Substitutions in a minibinder against a Bacteroidota AraC/XylS-type protein

The target is an HTH araC/xylS-type domain-containing protein from Bacteroidota.

Target sequence: MSVFIILIGYFGLKQKEIFIQYPDSSIEYVTEPKPKYSGVVMKETDAKKYVSKIRSFMSNEKPYLDANLSLPGLAEKLNIPSHHLSRVINEQFNVNFFDFVNQYRVDEVKSRMDNPEFENLTILGIAFDCGFNTKSAFNRVFKKLTGFTPSEYKKQL

Starting binder sequence: DLYYYIRDMYQMKKEQIDAALGDIEDEEENGEGGETAEERRRRKEMLREEKRQVKRQYRIAMAILMANQ

Structure prediction before any mutation:
């Protein structure tokens, strides 16, 4: 349960000046700031190579079908540093990692709903085979990305 | 570039917790599972507390990151 805490602490320690303040419930919530600069400018040719490599890998190997796919895991398979992969997805694909993977999963579900090979599977059965872990996550993501519930979408096929 | 990495890791953990909460709520509505109502309530409380902890740690990590830029 504390893997997130360990990861945050590790990267904070690498910054060398970690000031652990007393937790204060009065700290105001602010909108998430974007970095105002990038210390490392990614060359346009390198960005295009990363985008092409990522797209090809997603299409050919379909890593998104694995429900346990993680950002570090995908980065390792691509032989790209995790923070570079995160940057490319956010800056070049204009989505976060969670939505990036789930768009591929939703597209796979949509494809299988329309494919006679899978006509004997339930919608949830297809969703679980496409990398969704739970009914509630699938329904929420599918509606967010398609505008329809899975049942509504299937009726229109 | 730790900004996007920290944000993506936070988003993944938050969604994991929200999905677990949604599953418990589905079990309540459908009457599924062998848990009592009190056991489900306790599991939801634990998940909500974890969500608050993760959010607090995220905000601290982002504050440290922004202060060191």
């Amino acid at each position: 349960m504390s893997v997130f805490i360990i990861l945050i602490g590790y990267f904070g320690l690498k910054q060398k000046e970690i000031f652990i303040q007393y937790p204060d419930s009065s700290i105001e919530y602010v909108t998430e700031p974007k970095p105002k600069y990038s210390g490392v400018v990614m060359k346009e040719t390198d960005a295009k190579k990363y985008v092409s490599k990522i797209r090809s890998f997603m299409s050919n190997e379909k890593p998104y079908l694995d429900a346990n796919l993680s950002l570090p895991g995908l980065a390792e398979k691509l032989n790209i540093p995790s923070h570079h992969l995160s940057r490319v997805i956010n800056e070049q694909f204009n989505v976060n990692f969670f939505d990036f993977v789930n768009q591929y999963r939703v597209d796979e579900v949509k494809s299988r709903m329309d494919n006679p090979e899978f006509e004997n599977l339930t919608i949830l059965g297809i969703a679980f085979d496409c990398g969704f872990n739970t009914k509630s996550a699938f329904n929420r993501v599918f509606k967010k990305l398609t505008g329809f519930t899975p049942s509504e979408y299937k009726k229109q096929l | 570039d730790l900004y996007y990495y920290i944000r993506d890791m936070y988003q993944m953990k938050k969604e994991q917790i929200d999905a677990a909460l949604g599953d418990i709520e589905d079990e309540e509505e459908n009457g599924e599972g062998g848990e009592t109502a009190e056991e489900r309530r306790r599991r939801k409380e634990m998940l909500r507390e974890e969500k608050r902890q993760v959010k607090r740690q995220y905000r601290i990590a982002m504050a440290i990151l922004m202060a060191n830029q």

Nothing here is measured in a laboratory: every structure and every effect on binding is a computed prediction.

The predicted effect of K13M on binding is detrimental. Lys13, in the binder's first helix, only grazes target Met1 and Phe4, yet with methionine the complex cannot be placed reliably. Such faint contacts do not explain the loss, and the starting design remains the parent sequence.

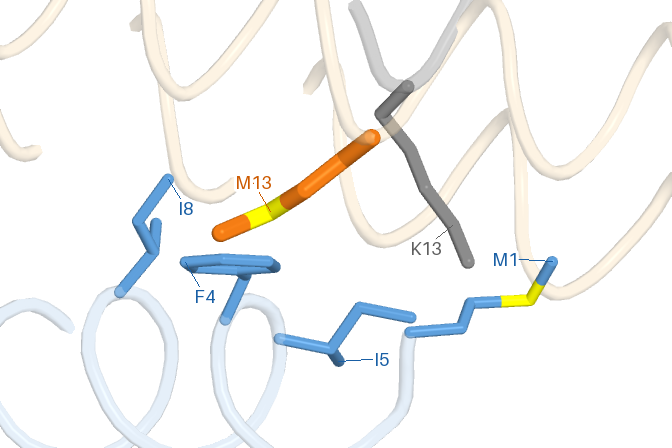
K13M beside target Met1, Phe4, Ile5 and Ile8, with the old side chain gray, the new one orange and target residues blue. Only one of the repeated predictions is pictured each time, with dashes for its possible hydrogen bonds; the text counts only contacts that most of the models share.

Under Y58N, modelled binding is far worse. Tyr58, in the binder's second helix, hydrogen-bonds to target Glu32, and the variant has no dependable pose. Asparagine can also donate a hydrogen bond, but may be too short to reach.

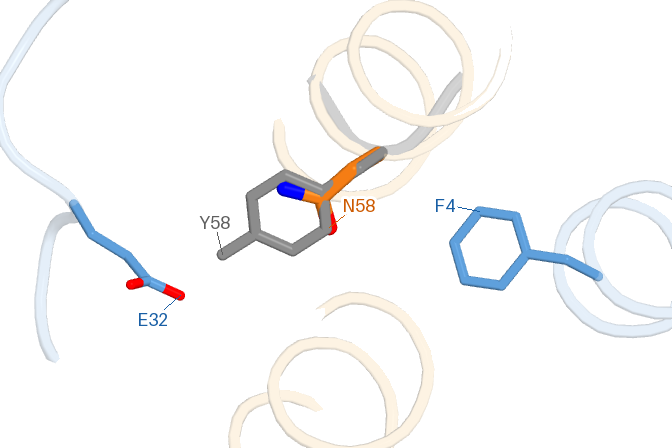
Y58N laid onto the parent's pose, with target Phe4 and Glu32.

The binder bearing R7Y, D8S, Y10T and D26Y is predicted to stick far less well than the parent. Binder Asp8 hydrogen-bonds to target Ser86, Asn90 and the Phe97 backbone, a network that the shorter, uncharged serine is unlikely to reproduce. However, the parent's Arg7 also bonds to target Asn90, its Tyr10 rests on Phe4, and its Asp26 brushes Lys135 and Ser136. With no clear pose for the variant, the blame cannot be divided.

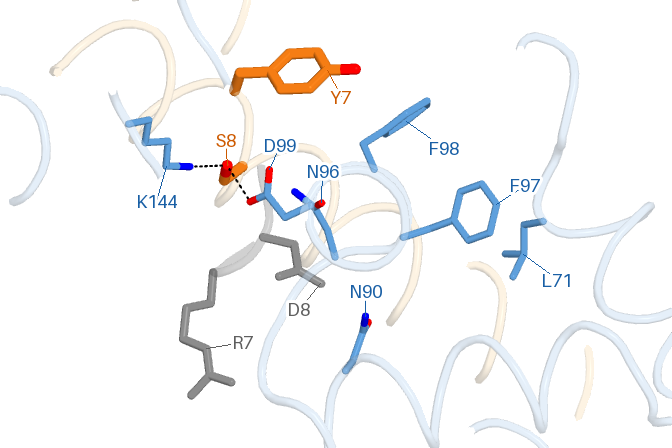
D8S and R7Y among target Leu71, Asn90, Asn96, Phe97 and Phe98.

Together, M9E, D23E, A37E and E50R have a strongly detrimental computed effect. Binder Met9 lies against target Phe4 and binder Asp23 against Thr134, while positions 37 and 50 make no lasting contact. Putting a carboxylate beside an aromatic ring is a plausible cost, though the variant's placement is too uncertain to confirm it.

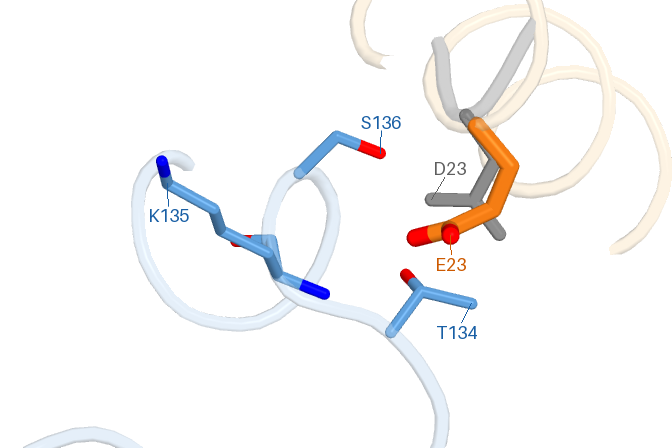
D23E overlaid on the parent's pose, near target Thr134, Lys135 and Ser136.

Under M9Y, Y10V, Q11N and Q57I, predicted binding is much weaker. Binder Met9 and Tyr10 both touch target Phe4, while Gln11 skims target Asn96 and Phe98, and Gln57 skims target Phe4, Ile5 and Ile8. No trustworthy pose emerges. Enlarging one neighbor of Phe4 while shrinking another may spoil the fit.

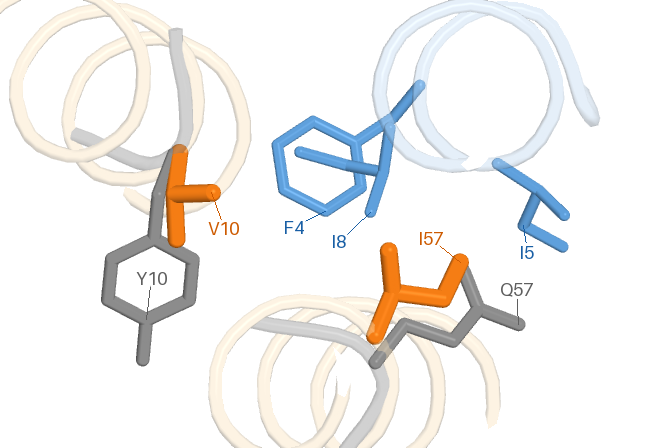
Q57I and Y10V on the parent's pose, with target Phe4, Ile5 and Ile8.

The binder bearing Y5E, E15D, E50N and V54T is expected to hold the target far more weakly, and it has no well-defined pose. The parent's Tyr5 fits against target Leu71, Ser82 and His83, where glutamate would offer charge in place of a broad ring. Shortening binder Glu15 could also strain its salt bridge to target Arg140, and V54T adds polarity beside target Phe4. Position 50 has no stable partner.

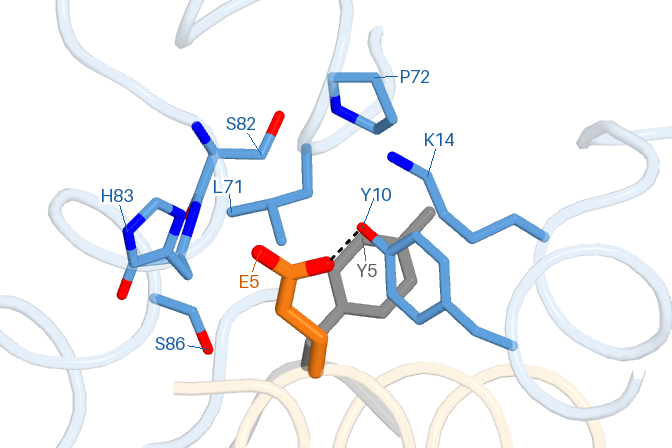
Y5E with nearby target residues, including Leu71, Pro72, Ser82, His83 and Ser86.

The modelled effect of D1G, Y4H, A19E and N68Q is severely detrimental. Binder Asp1 forms a salt bridge with target Arg87, Tyr4 spreads across target Ser86, Arg87, Asn90 and Glu91, and Ala19 sits against target Ala137. Binder Asn68 is free of the target. A lost charge pair, a smaller ring or crowding at position 19 could each contribute, but the variant's position is unresolved.

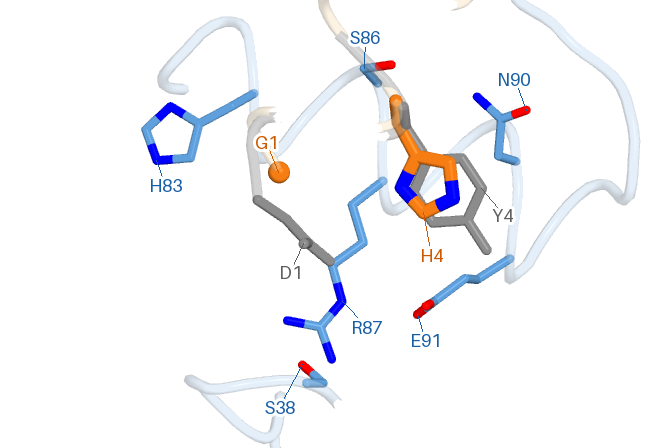
Y4H and D1G on the parent's pose, near target His83, Ser86, Arg87, Asn90 and Glu91.

Under E15K, computed binding is far worse. Binder Glu15 lies on target Phe98 and pairs with Arg140, and with lysine no convincing pose remains. Since this substitution comes alone, it is good evidence that the position matters, probably because an attraction to the arginine becomes a repulsion.

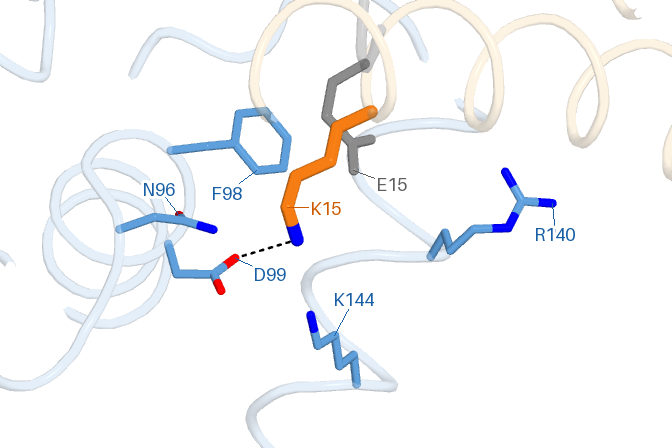
E15K with target Asn96, Phe98, Asp99, Arg140 and Lys144.

The binder bearing D18I is predicted to stick better than the parent. Asp18, in the first helix, hardly reaches target Arg140, whereas isoleucine settles against it as the pose shifts. Arginine offers a hydrocarbon stem as well as a charge, so nonpolar packing may be worth more here than a distant carboxylate. This variant becomes the parent sequence.

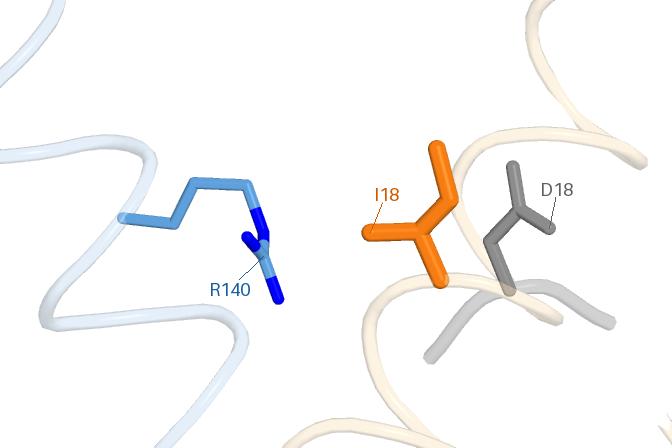
D18I beside target Arg140.

The predicted effect of E29K is neutral. Neither side chain at binder position 29 keeps contact with the target, which probably explains why reversing this charge is tolerated. In a shifted pose, binder Glu15 gains a backbone hydrogen bond with target Arg140, while binder Gln57 loses its packing on Ile5. The substitution is not kept.

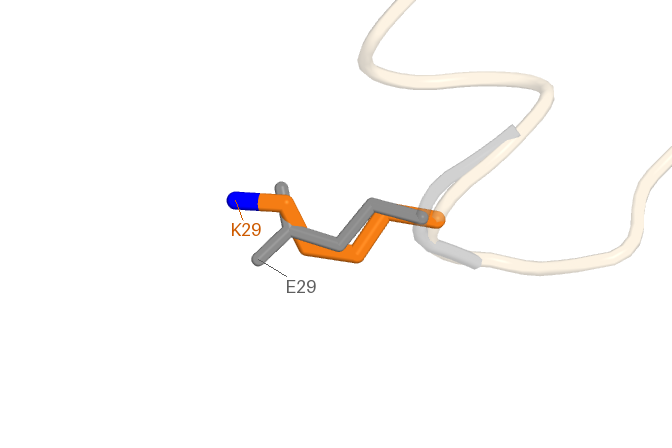
E29K with the parent laid onto the variant's pose and no target residue close enough to draw.

Under K55Y, modelled binding is essentially unaffected. The pose moves, but neither lysine nor tyrosine at this second-helix position engages the target steadily. The parent stays as it is.

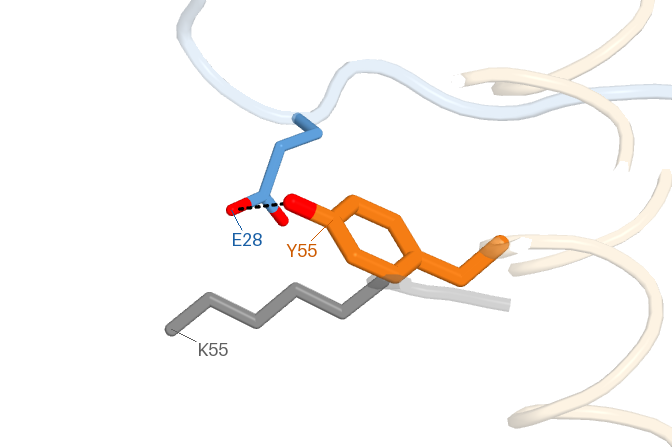
K55Y near target Glu28.

The binder bearing Q11E, I18V, A19P and I60L is expected to stick far worse, with no credible pose. Binder Ala19 touches target Ala137 and hydrogen-bonds to Ser136 through the backbone, and proline could distort the helix there. Valine also trims the side chain resting on target Arg140, and Q11E puts charge near target Phe98. Binder Ile60 has no regular contact to lose.

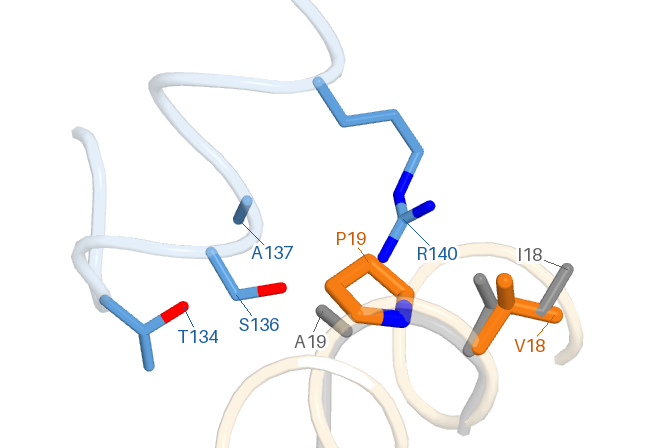
A19P and I18V on the parent's pose, with target Thr134, Ser136, Ala137 and Arg140.

The computed effect of D1L is strongly detrimental. In the current parent, the N-terminal Asp1 lies against target His83. Leucine makes only glancing contact with His83 and Arg87, and the pose shifts. A bulky nonpolar residue may suit this polar edge poorly, although the contact change is small for so large a loss.

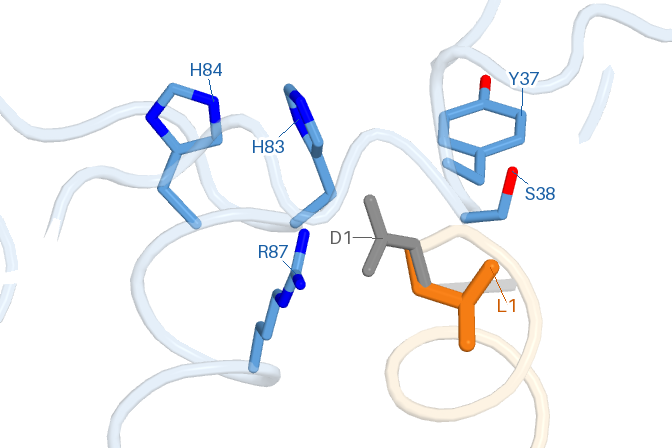
D1L with target Tyr37, Ser38, His83, His84 and Arg87.

Under D1S, Q11I, K51L and I60E, predicted binding is far better, and all four pass into the parent sequence. Where binder Gln11 only brushed target Asn96 and Phe98, isoleucine packs against both, a natural match for the phenylalanine ring. That is the clearest gain in contact, but no variant isolates it. Binder positions 51 and 60 stay clear of the target, and Gln57 leaves target Ile5 as the pose shifts. Binder Ser1 touches target His83 and Arg87 as lightly as leucine did, so an acid is not essential at that position.

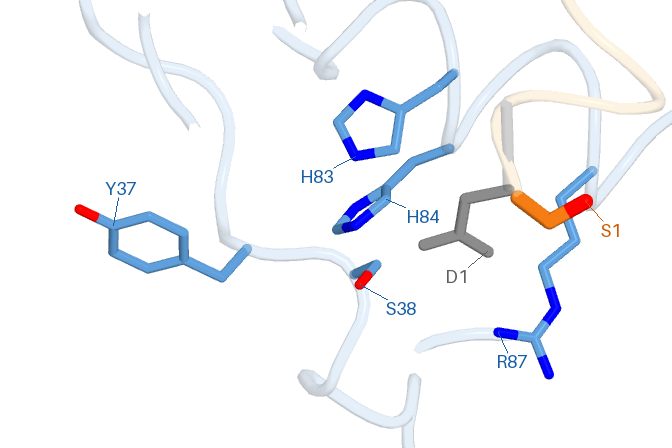
D1S with target Tyr37, Ser38, His83, His84 and Arg87.

The binder bearing K55Y, now on this new background, is predicted to stick about as well as the parent. Unlike the lysine, Tyr55 grazes target Tyr29 and Val30, and binder Gln57 meets target Phe4 in a shifted pose. These additions bring no clear benefit, so Lys55 stays.

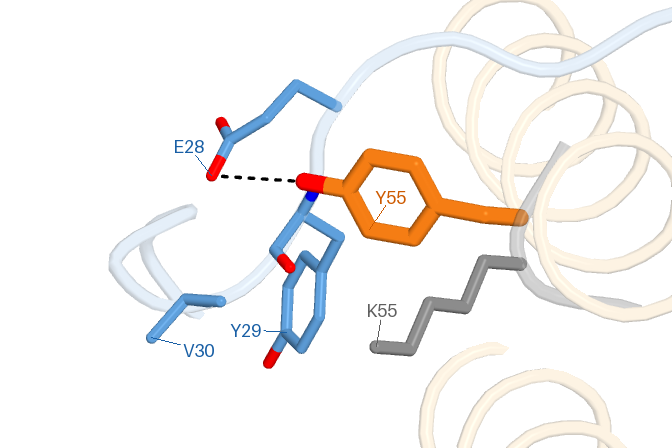
K55Y near target Glu28, Tyr29 and Val30.

The modelled effect of Y4H, I6F, D8G and Y58L is detrimental. The binder adopts a different pose in which none of the four holds onto the target. Positions 6 and 58 already lack stable contacts in this parent, so the likelier causes are the loss of Tyr4's packing around target Arg87 and of Asp8's hydrogen bonds to target Ser86, Asn90 and Phe97.

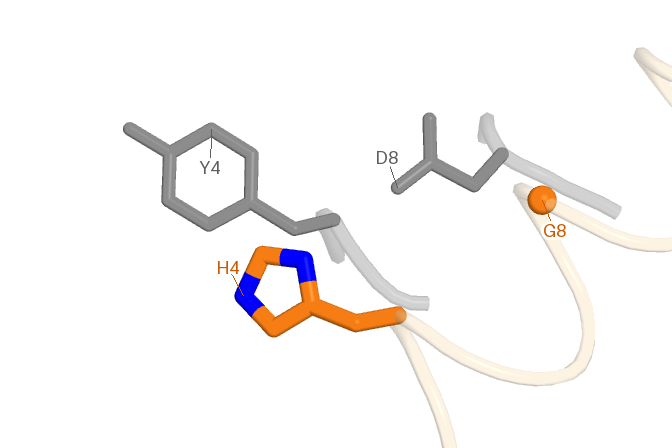
D8G and Y4H with the parent laid onto the variant's pose and no target residue within drawing range.

Under I11G, M12E, A61L and N68S, expected binding is much worse. Binder Gly11 gives up isoleucine's contacts with target Asn96 and Phe98, and Glu12 keeps methionine's contact with Phe97 but loses Phe98. Stripping nonpolar cover from these rings probably outweighs the new packing of binder Leu61 on target Phe4. Binder position 68 also loses a faint touch on target Ile18.

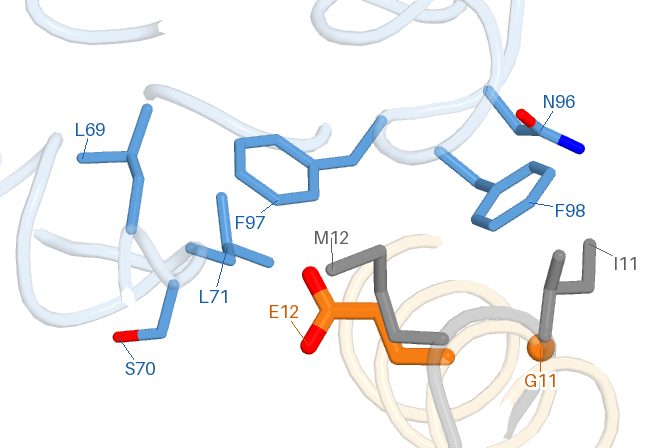
M12E and I11G near target Leu69, Ser70, Leu71, Asn96, Phe97 and Phe98.

The binder bearing R7I, Y10N, N30S and N68Q is predicted to stick far less well. Binder Arg7, Asn30 and Asn68 lose light contacts with target Asn90, Lys135 and Ile18 respectively, while Asn10 grazes target Phe11 where tyrosine had no steady partner. The binder sits in a different pose, and these marginal contacts do not explain the size of the drop.

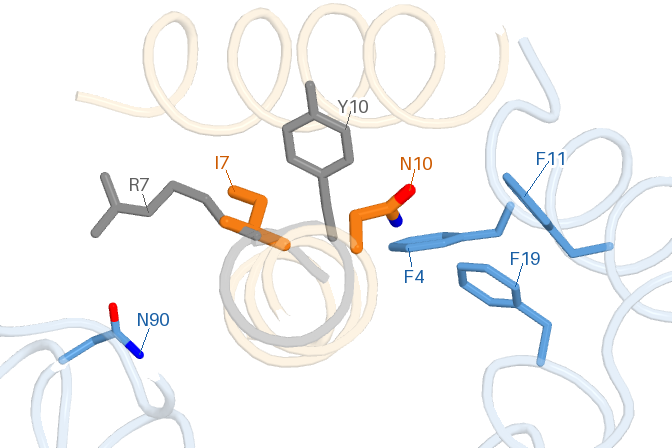
Y10N and R7I with target Phe4, Phe11, Phe19 and Asn90.

The best design overall carries D1S, Q11I, D18I, K51L and I60E. It is predicted to bind far better than the starting design, through a confidently modelled interface.

Final binder sequence: SLYYYIRDMYIMKKEQIIAALGDIEDEEENGEGGETAEERRRRKEMLREELRQVKRQYREAMAILMANQ

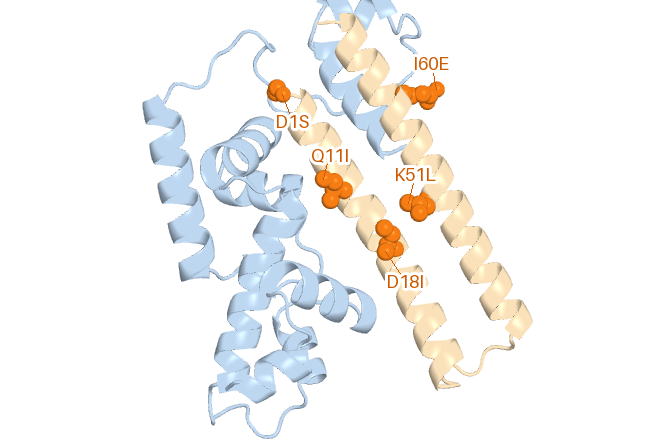
The final complex, with the target pale blue, the binder pale orange and side chains that differ from the start as orange spheres.

The predictions favor an interface carried by one face of the binder's first helix. Near its start, Tyr4 covers target Ser86, Arg87, Asn90 and Glu91, Tyr5 and Met9 meet target Leu71, and Asp8 accepts hydrogen bonds from target Ser86, Asn90 and the Phe97 backbone. In the middle, nonpolar Ile11 and Met12 cover target Phe98, with Met12 also reaching Phe97. Further along, a small Ala19 fits against target Ala137, and Asp23 hydrogen-bonds to target Thr134 and the Ser136 backbone. These preferences rest on modelled contacts and grouped substitutions.

Single substitutions give firmer support for glutamate at binder position 15, paired with target Arg140, and for isoleucine over aspartate at 18. Positions 29 and 55 tolerate the changes tried. The predictions argue against lysine at 15, leucine at 1 and, in the starting background, methionine at 13 or asparagine at 58. More tentatively, they disfavor shrinking Tyr4 or Asp8, placing proline at 19, and putting glycine or acids against the target's Phe97 and Phe98.